User: The target is a VapC toxin family PIN domain ribonuclease from Acidobacteriota, and the binder is a 69-residue minibinder.

Target sequence: MSSFVLDNSISAAWCFQDQSTDYTEAVLGSLIAGAEAIVPAIWKLELANALVVAERRKKIAPEKSARFLRDLQQFAISMDLDGLEYVFATVLEHARLYHRSVYDASYLELAHRRRLPLATKDEPLLQAAKTLGISAFQP

Starting binder: QDFAELRVKQLIKYFKKNNVTADEAKKYSKFNSDFLKKAAKAYIELKENGDDDDLDDDELIKLILKAAK

Here is the predicted structure of the unmutated complex.
């Protein structure tokens, strides 16, 4: 069983076709094949916010958002709550060092502490991960 | 439909890559949803009957998606 840290840039692309790439589809393929995604607590807020913003802009109906969230429950996506202990320490420190938001730094902290690869479309986040010795997830 | 379609597309890719048989698909415990189980069954039945030989990928996905609903 392979495990990886899932950035919201990937999960949002499963809902919004204009954000879809071969890579985001391949990451979904890993979940179909039985891989486990690990996410920080902020992931749920980011995904919910992406859906609300898209609904306000008339890009998606609320019924389709609800269906997407229900269908997403079919996959092994587990929340890591341990990272909350490091928000004012390691997460904040990494956000400053790599000039990223604390939200992005939460993914870095999780991937680093769990020694897991990171799945993301965000190139600056991936470069920060590289500096920390975190690999890009290869589906 | 788009997320349902993406899941079916990735399921087909997984089954082709791993050469999954009908018996293996019936016992495949990693599918936690009725939708994916139905899609797997539909794909295997098409393959056993040879009905997939004349279908392009888009046609195959649509047929399986309809059967899985």
């Amino acid at each position: 069983m392979s495990s990886f840290v899932l950035d919201n840039s990937i999960s949002a692309a499963w809902c919004f076709q204009d954000q879809s790439t071969d890579y985001t589809e391949a990451v979904l393929g890993s979940l179909i094949a039985g891989a486990e995604a690990i996410v920080p607590a902020i992931w749920k807020l980011e995904l919910a916010n992406a859906l609300v913003v898209a609904e306000r802009r008339k890009k998606i109906a609320p019924e389709k958002s609800a269906r997407f969230l229900r269908d997403l429950q079919q996959f092994a996506i587990s929340m890591d709550l341990d990272g909350l202990e490091y928000v004012f320490a390691t997460v904040l420190e990494h956000a400053r060092l790599y000039h990223r938001s604390v939200y992005d730094a939460s993914y870095l902290e999780l991937a680093h502490r769990r020694r897991l690869p990171l799945a993301t479309k965000d190139e600056p986040l991936l470069q920060a991960a590289k500096t920390l010795g975190i690999s890009a997830f290869q589906p | 439909q788009d997320f349902a379609e993406l899941r079916v597309k990735q399921l087909i890719k997984y089954f082709k890559k791993n050469n999954v048989t009908a018996d293996e698909a019936k016992k495949y415990s990693k599918f936690n949803s009725d939708f994916l189980k139905k899609a797997a069954k539909a794909y295997i039945e098409l393959k056993e009957n040879g009905d997939d030989d004349d279908l392009d990928d888009d046609e195959l996905i649509k047929l399986i998606l309809k059967a899985a609903k």

What is the site like?

Advisor: It is mostly helical, with the target's nonpolar Trp14, Leu28, Ile32, Phe68 and Leu72 alongside polar Glu25, Asp71 and Gln74. Every structure and binding outcome here is predicted, not measured. Each candidate is built on and compared with the reference, the best design so far.

User: Does swapping the binder's Leu6 to Phe and Leu36 to Phe strengthen or weaken the complex?

Advisor: It is predicted to weaken it greatly. In the reference, Leu6 rests against the target's Trp14, Glu25 and Leu28, and Leu36 against its Ile32. The candidate cannot be placed reliably. The rings may be too bulky, but neither swap can be singled out.

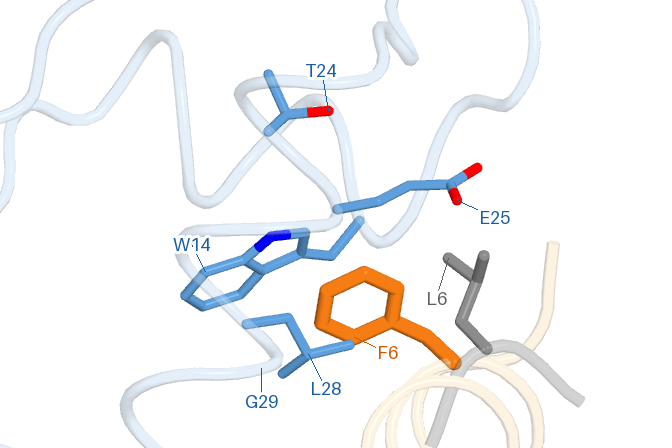
Leu6 to Phe overlaid on the reference pose, with the old side chain gray, the new one orange and target residues, including Trp14, Glu25 and Leu28, blue. Each close-up shows one of several predicted models, with close polar atoms joined by dashes; the text follows the consensus of the predictions, so the two can differ.

User: Does Gln10 to Ser with Tyr14 to Ile cost us any binding?

Advisor: Yes, predicted binding is lost. Gln10 lies across the target's Glu25, Leu28 and Gly29, which the shorter serine only grazes. Ile14 keeps tyrosine's contact with target Ala33 and adds Gly29 and Ile32, while binder Leu36 loses Ile32. The new contacts apparently fail to cover the losses.

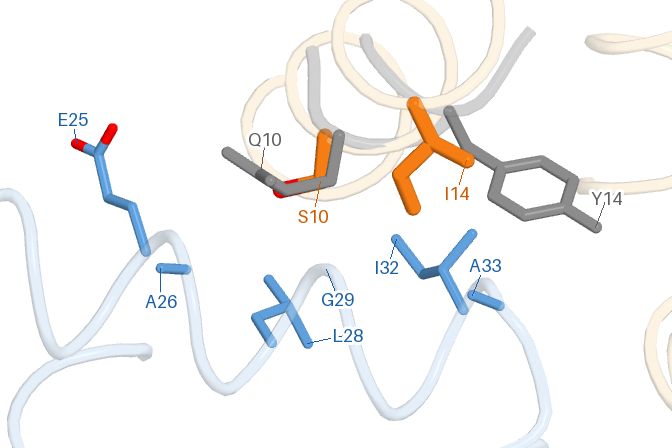
Gln10 to Ser and Tyr14 to Ile, with target Glu25, Leu28, Gly29, Ile32 and Ala33.

User: If we introduce Lys30 to Phe, should we expect the binder to improve?

Advisor: No, expect a steep decline. This loop lysine only brushes the target's Ala33 and Gly34, yet phenylalanine leaves no dependable binding mode. Such faint contacts do not explain the drop.

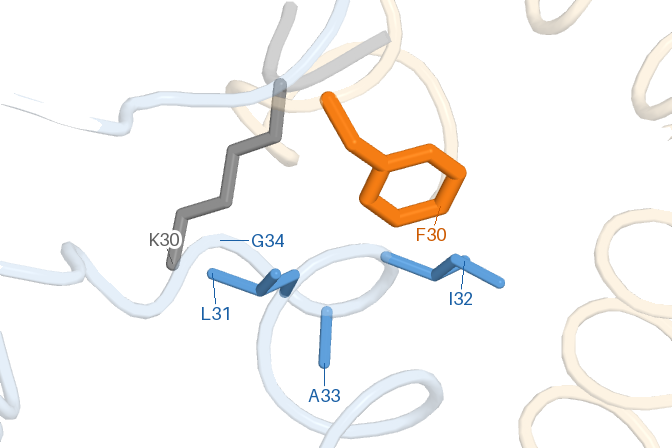
Lys30 to Phe near target Ile32, Ala33 and Gly34.

User: Is binding enhanced by Phe3 to Tyr?

Advisor: No, modelled binding is sharply diminished. Phe3, on the binder's first helix, nestles among the target's Trp14, Leu28, Phe68, Asp71, Leu72 and Phe75. Tyrosine adds just a hydroxyl, but the binder's placement becomes uncertain. This largely nonpolar pocket probably lacks the room or a hydrogen-bond partner for it.

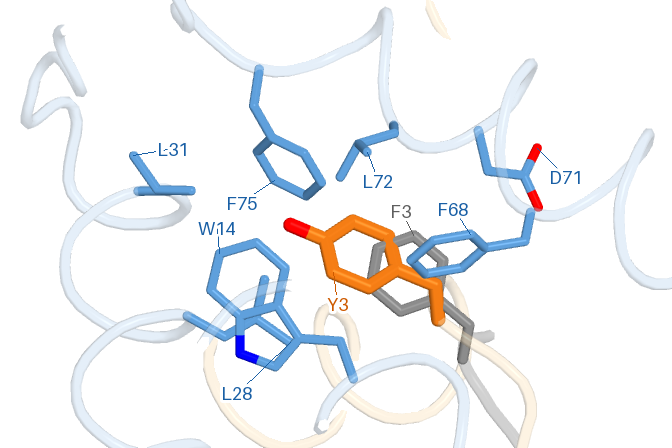
Phe3 to Tyr overlaid on the reference pose, among target Trp14, Leu28, Phe68 and Leu72.

User: Do Phe3 to Glu, Gln10 to Asn, Leu11 to Phe and Asn32 to Thr together strengthen or weaken the complex?

Advisor: They weaken it severely in the prediction, and no clear pose emerges. Besides Phe3 in its pocket, the reference has Gln10 against target Glu25, Leu28 and Gly29, Leu11 against target Ile32, and Asn32 just reaching target Gln74. Burying a charged glutamate is likely costly, though the other swaps may contribute.

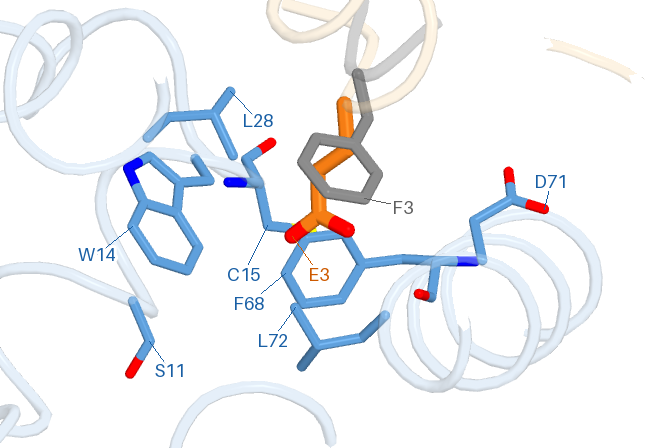
Phe3 to Glu overlaid on the reference pose, with target Trp14, Leu28, Phe68 and Asp71.

User: Does Phe3 to Leu with Leu6 to Met cost us anything?

Advisor: Yes, much of the computed binding. Both original residues press against the target's Trp14 and Leu28, and their replacements yield no trustworthy complex. Since both positions stay nonpolar, shape seems to matter as well as hydrophobicity.

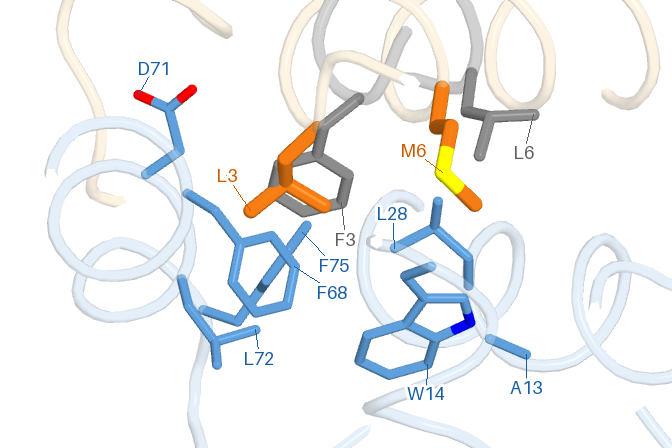
Phe3 to Leu and Leu6 to Met, with target Trp14, Leu28 and Phe68.

User: Should we expect improvement from Leu11 to Tyr?

Advisor: No, expect a large decline. Leu11 leans from the first helix onto the target's Ile32, whereas the tyrosine candidate has no settled position. A larger, more polar ring may fit poorly there.

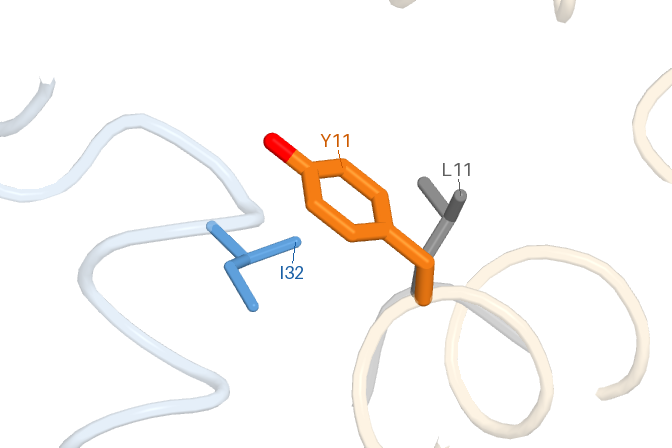
Leu11 to Tyr beside target Ile32.

User: Is binding enhanced by Lys9 to His?

Advisor: No, it is predicted to be greatly diminished. Lys9, also on the first helix, forms a salt bridge with the target's Glu25, and with histidine the pose is unreliable. Being shorter and mostly uncharged at neutral pH, histidine probably cannot sustain that pairing.

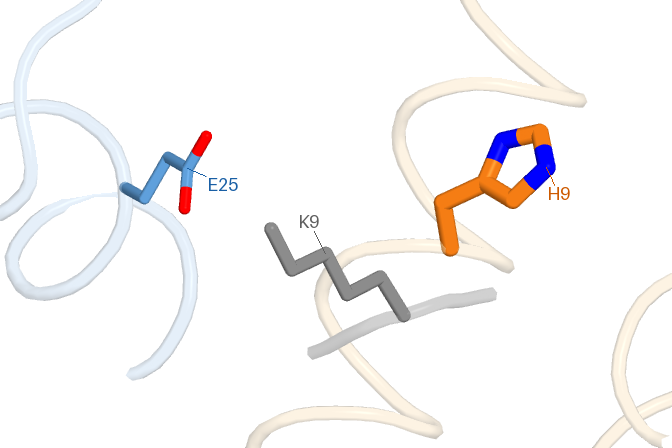
Lys9 to His beside target Glu25.

User: Does Tyr28 to Gln strengthen or weaken the complex?

Advisor: It does neither, by prediction. At this position in the second helix, neither side chain makes lasting contact with the target, which may explain the tolerance. The starting design is still the reference.

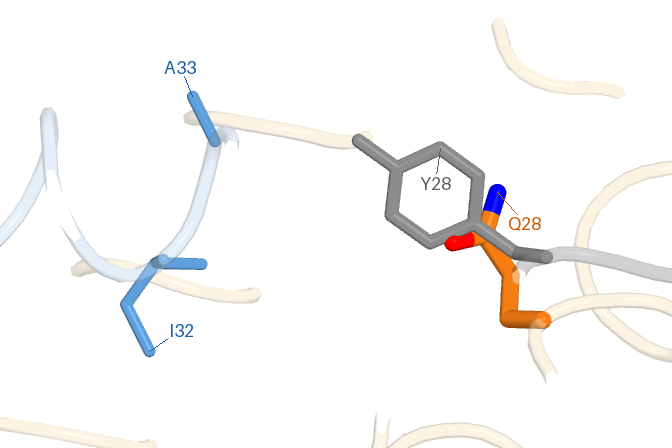
Tyr28 to Gln, with target Ile32 and Ala33.

User: Does Gln1 to Asp with Leu6 to His cost us binding?

Advisor: Yes, a heavy loss is predicted, with no convincing pose. Gln1 only skims the target's Arg67, while Leu6 covers its Trp14, Glu25 and Leu28. A polar histidine may suit that patch poorly, but its effect is not isolated.

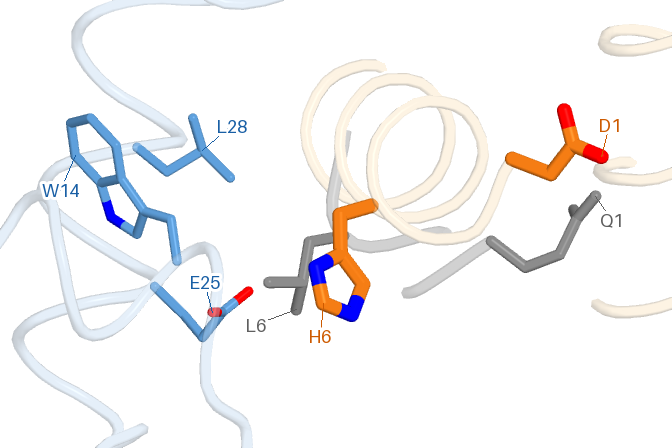
Leu6 to His and Gln1 to Asp, with target Trp14, Glu25 and Leu28.

User: If we introduce Arg7 to Gln and Lys69 to Asn, should the binder improve?

Advisor: Yes, improvement is expected, and this candidate becomes the reference. Arg7, on the first helix, makes a salt bridge to target Asp71 and a hydrogen bond to Gln74. Gln7 instead hydrogen-bonds to Asp71, still lying against it and target Phe75. At the binder's tail, Asn69 hydrogen-bonds to target Arg67, where lysine has no stable partner.

Elsewhere, binder Gln1 gains a backbone hydrogen bond to target Gln17 and Leu36 meets target Phe75, while Ser33 loses its hydrogen bond to target Gln74. Either swap could account for the gain.

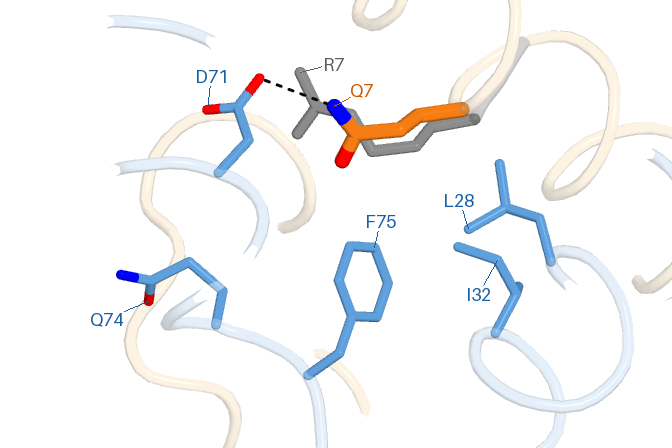
Arg7 to Gln, with target Asp71, Gln74 and Phe75.

User: Is binding enhanced by combining Leu6 to Thr, Leu11 to Met, Tyr14 to Asp and Asn32 to Asp?

Advisor: No, computed binding is much diminished. Thr6 keeps the target's Glu25 and Leu28 but loses Trp14, and binder Gln10 slips off Leu28. The other swapped positions retain their modest contacts. Thinner packing may be responsible, as may added negative charge near an already acidic site.

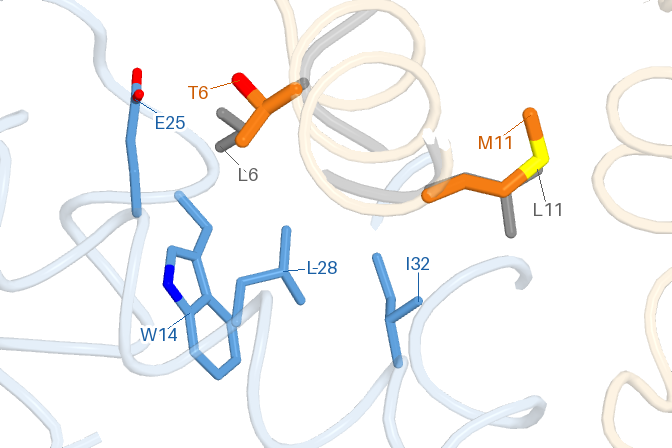
Leu6 to Thr and Leu11 to Met, with target Trp14, Glu25, Leu28 and Ile32.

User: Does Lys9 to His with Leu36 to Met strengthen or weaken the complex?

Advisor: It weakens the modelled complex. The salt bridge to target Glu25 fades to a glancing contact. On the third helix, Met36 gives up leucine's packing against target Phe75 and only grazes Ile32. Both His9 candidates decline, suggesting that the bridge matters, though methionine may share the blame here.

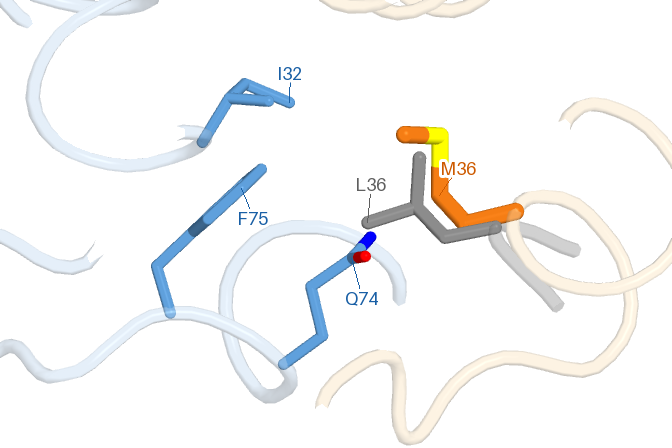
Leu36 to Met, with target Ile32, Gln74 and Phe75.

User: Is there a cost to pairing Phe3 to Tyr with Leu6 to Met?

Advisor: Yes, predicted binding falls steeply. The reference's packing around target Trp14 and Leu28 gives way to an uncertain pose. That echoes Tyr3 alone, and Met6 brings no evident rescue.

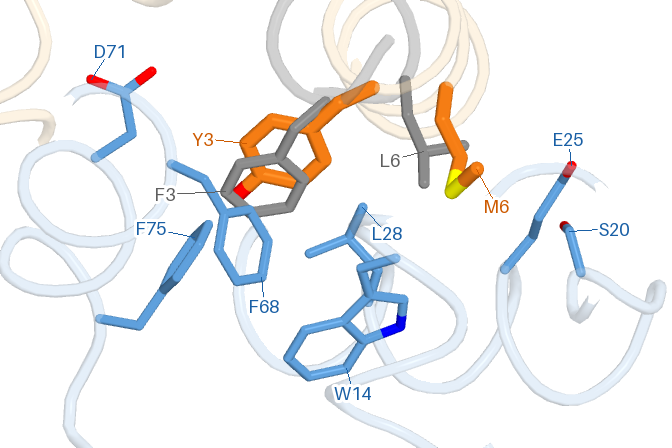
Phe3 to Tyr and Leu6 to Met, with target Trp14, Glu25, Leu28 and Phe68.

User: With Phe3 to Ile and Leu6 to Gln, should we expect improvement?

Advisor: No, expect a major decline. The same packing around target Trp14 and Leu28 is at stake, and no credible arrangement replaces it. Branched isoleucine may not fill a space suited to a flat ring, and glutamine brings a polar amide to a greasy surface.

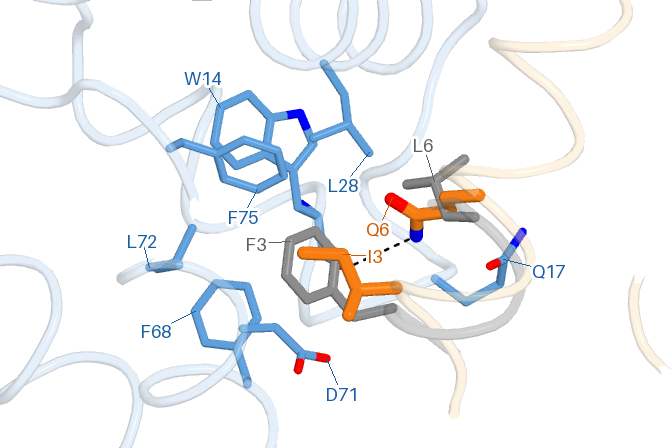
Phe3 to Ile and Leu6 to Gln, with target Trp14, Leu28, Phe68 and Leu72.

User: Is binding enhanced by Asn32 to Tyr?

Advisor: Yes, predicted binding is greatly enhanced, making this the reference. The loop asparagine scarcely reaches target Gln74, whereas tyrosine lies against target Ile32 and hydrogen-bonds to its backbone. A ring with a polar tip plausibly suits a spot offering both kinds of contact. Binder Gln7 also gains a hydrogen bond to Gln74, although Phe3, Gln7 and Leu36 all lose their packing against target Phe75.

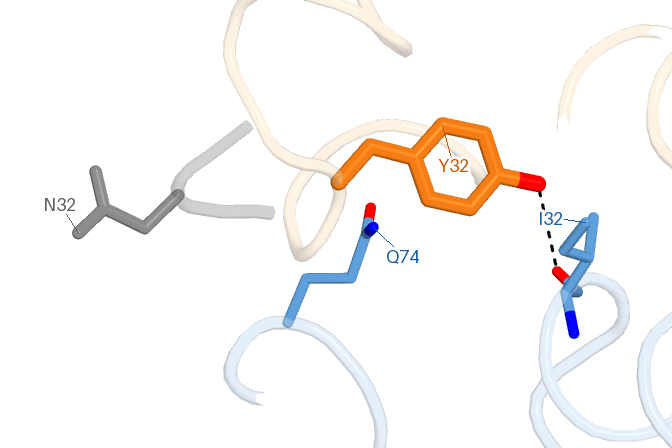
Asn32 to Tyr, with the earlier binder overlaid on the new pose beside target Ile32 and Gln74.

User: Do Gln1 to Met, Val20 to Phe, Lys38 to Arg and Asp54 to Glu strengthen or weaken the complex?

Advisor: They strengthen it in the prediction, and all four pass into the reference. Met1 keeps the backbone hydrogen bond to target Gln17, and the other positions have no persistent target contact before or after. The contacts leave this gain unexplained.

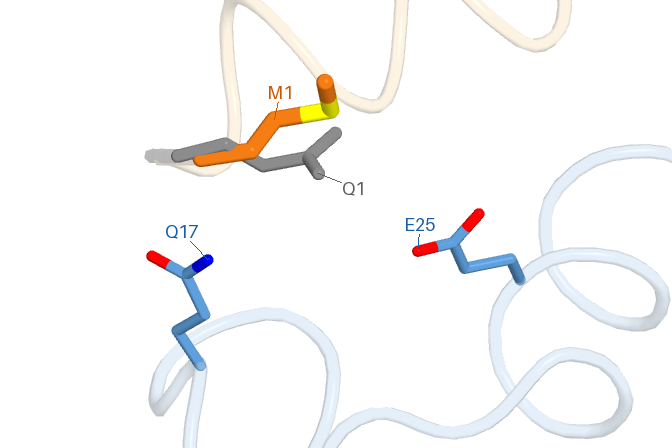
Gln1 to Met, with target Gln17 and Glu25.

User: Does Ser33 to Gly cost us anything?

Advisor: Yes, binding is expected to drop. Ser33 sits against target Gln74 and makes a backbone hydrogen bond to it, while glycine hardly touches it. Binder Phe31 also loses the target's Ile32 and Gly34. Glycine's flexibility may loosen this loop, and renewed packing against target Phe75 does not compensate.

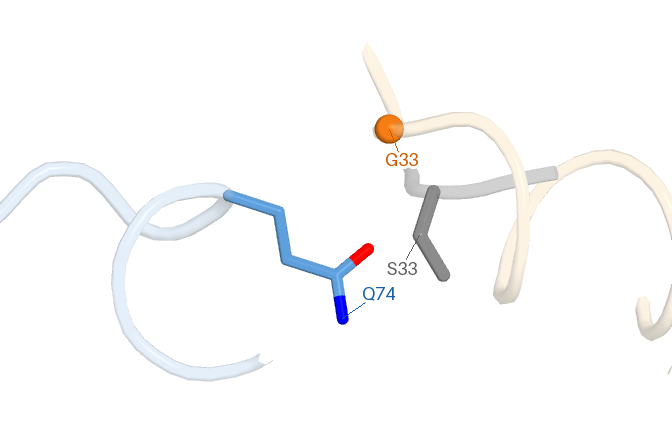
Ser33 to Gly beside target Gln74.

User: Which design is best overall?

Advisor: The one carrying Gln1 to Met, Arg7 to Gln, Val20 to Phe, Asn32 to Tyr, Lys38 to Arg, Asp54 to Glu and Lys69 to Asn. It is predicted to bind far better than the start, with a confidently modelled interface.

Final binder: MDFAELQVKQLIKYFKKNNFTADEAKKYSKFYSDFLKRAAKAYIELKENGDDDELDDDELIKLILKAAN

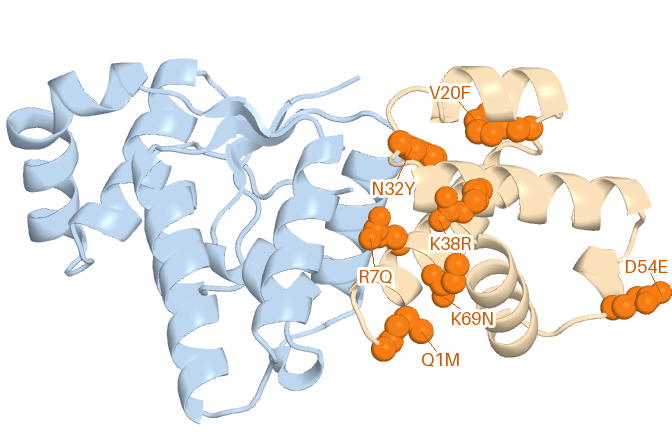
The whole final complex, with the target pale blue, the binder pale orange and side chains that differ from the start as orange spheres.

User: What does this target want from a binder?

Advisor: The predictions favor a first helix with Phe3 in the pocket lined by target Trp14, Leu28, Phe68 and Leu72, and Leu6 against Trp14. Around that core, they favor a positive Lys9 for target Glu25, Gln7 hydrogen-bonding to target Asp71 and Gln74, and Gln10 reaching target Leu28, though the evidence for both glutamines comes from combined swaps. In the binder's loop, they favor aromatic Phe31 and Tyr32 on target Ile32, joined by nonpolar Leu36 from the third helix, and Ser33 against target Gln74.

They argue against tyrosine at binder positions 3 and 11, histidine at 9, phenylalanine at 30 and glycine at 33. Every candidate that replaces Phe3 or Leu6 is predicted to fare far worse, even with similar side chains, although Leu6 is never swapped alone.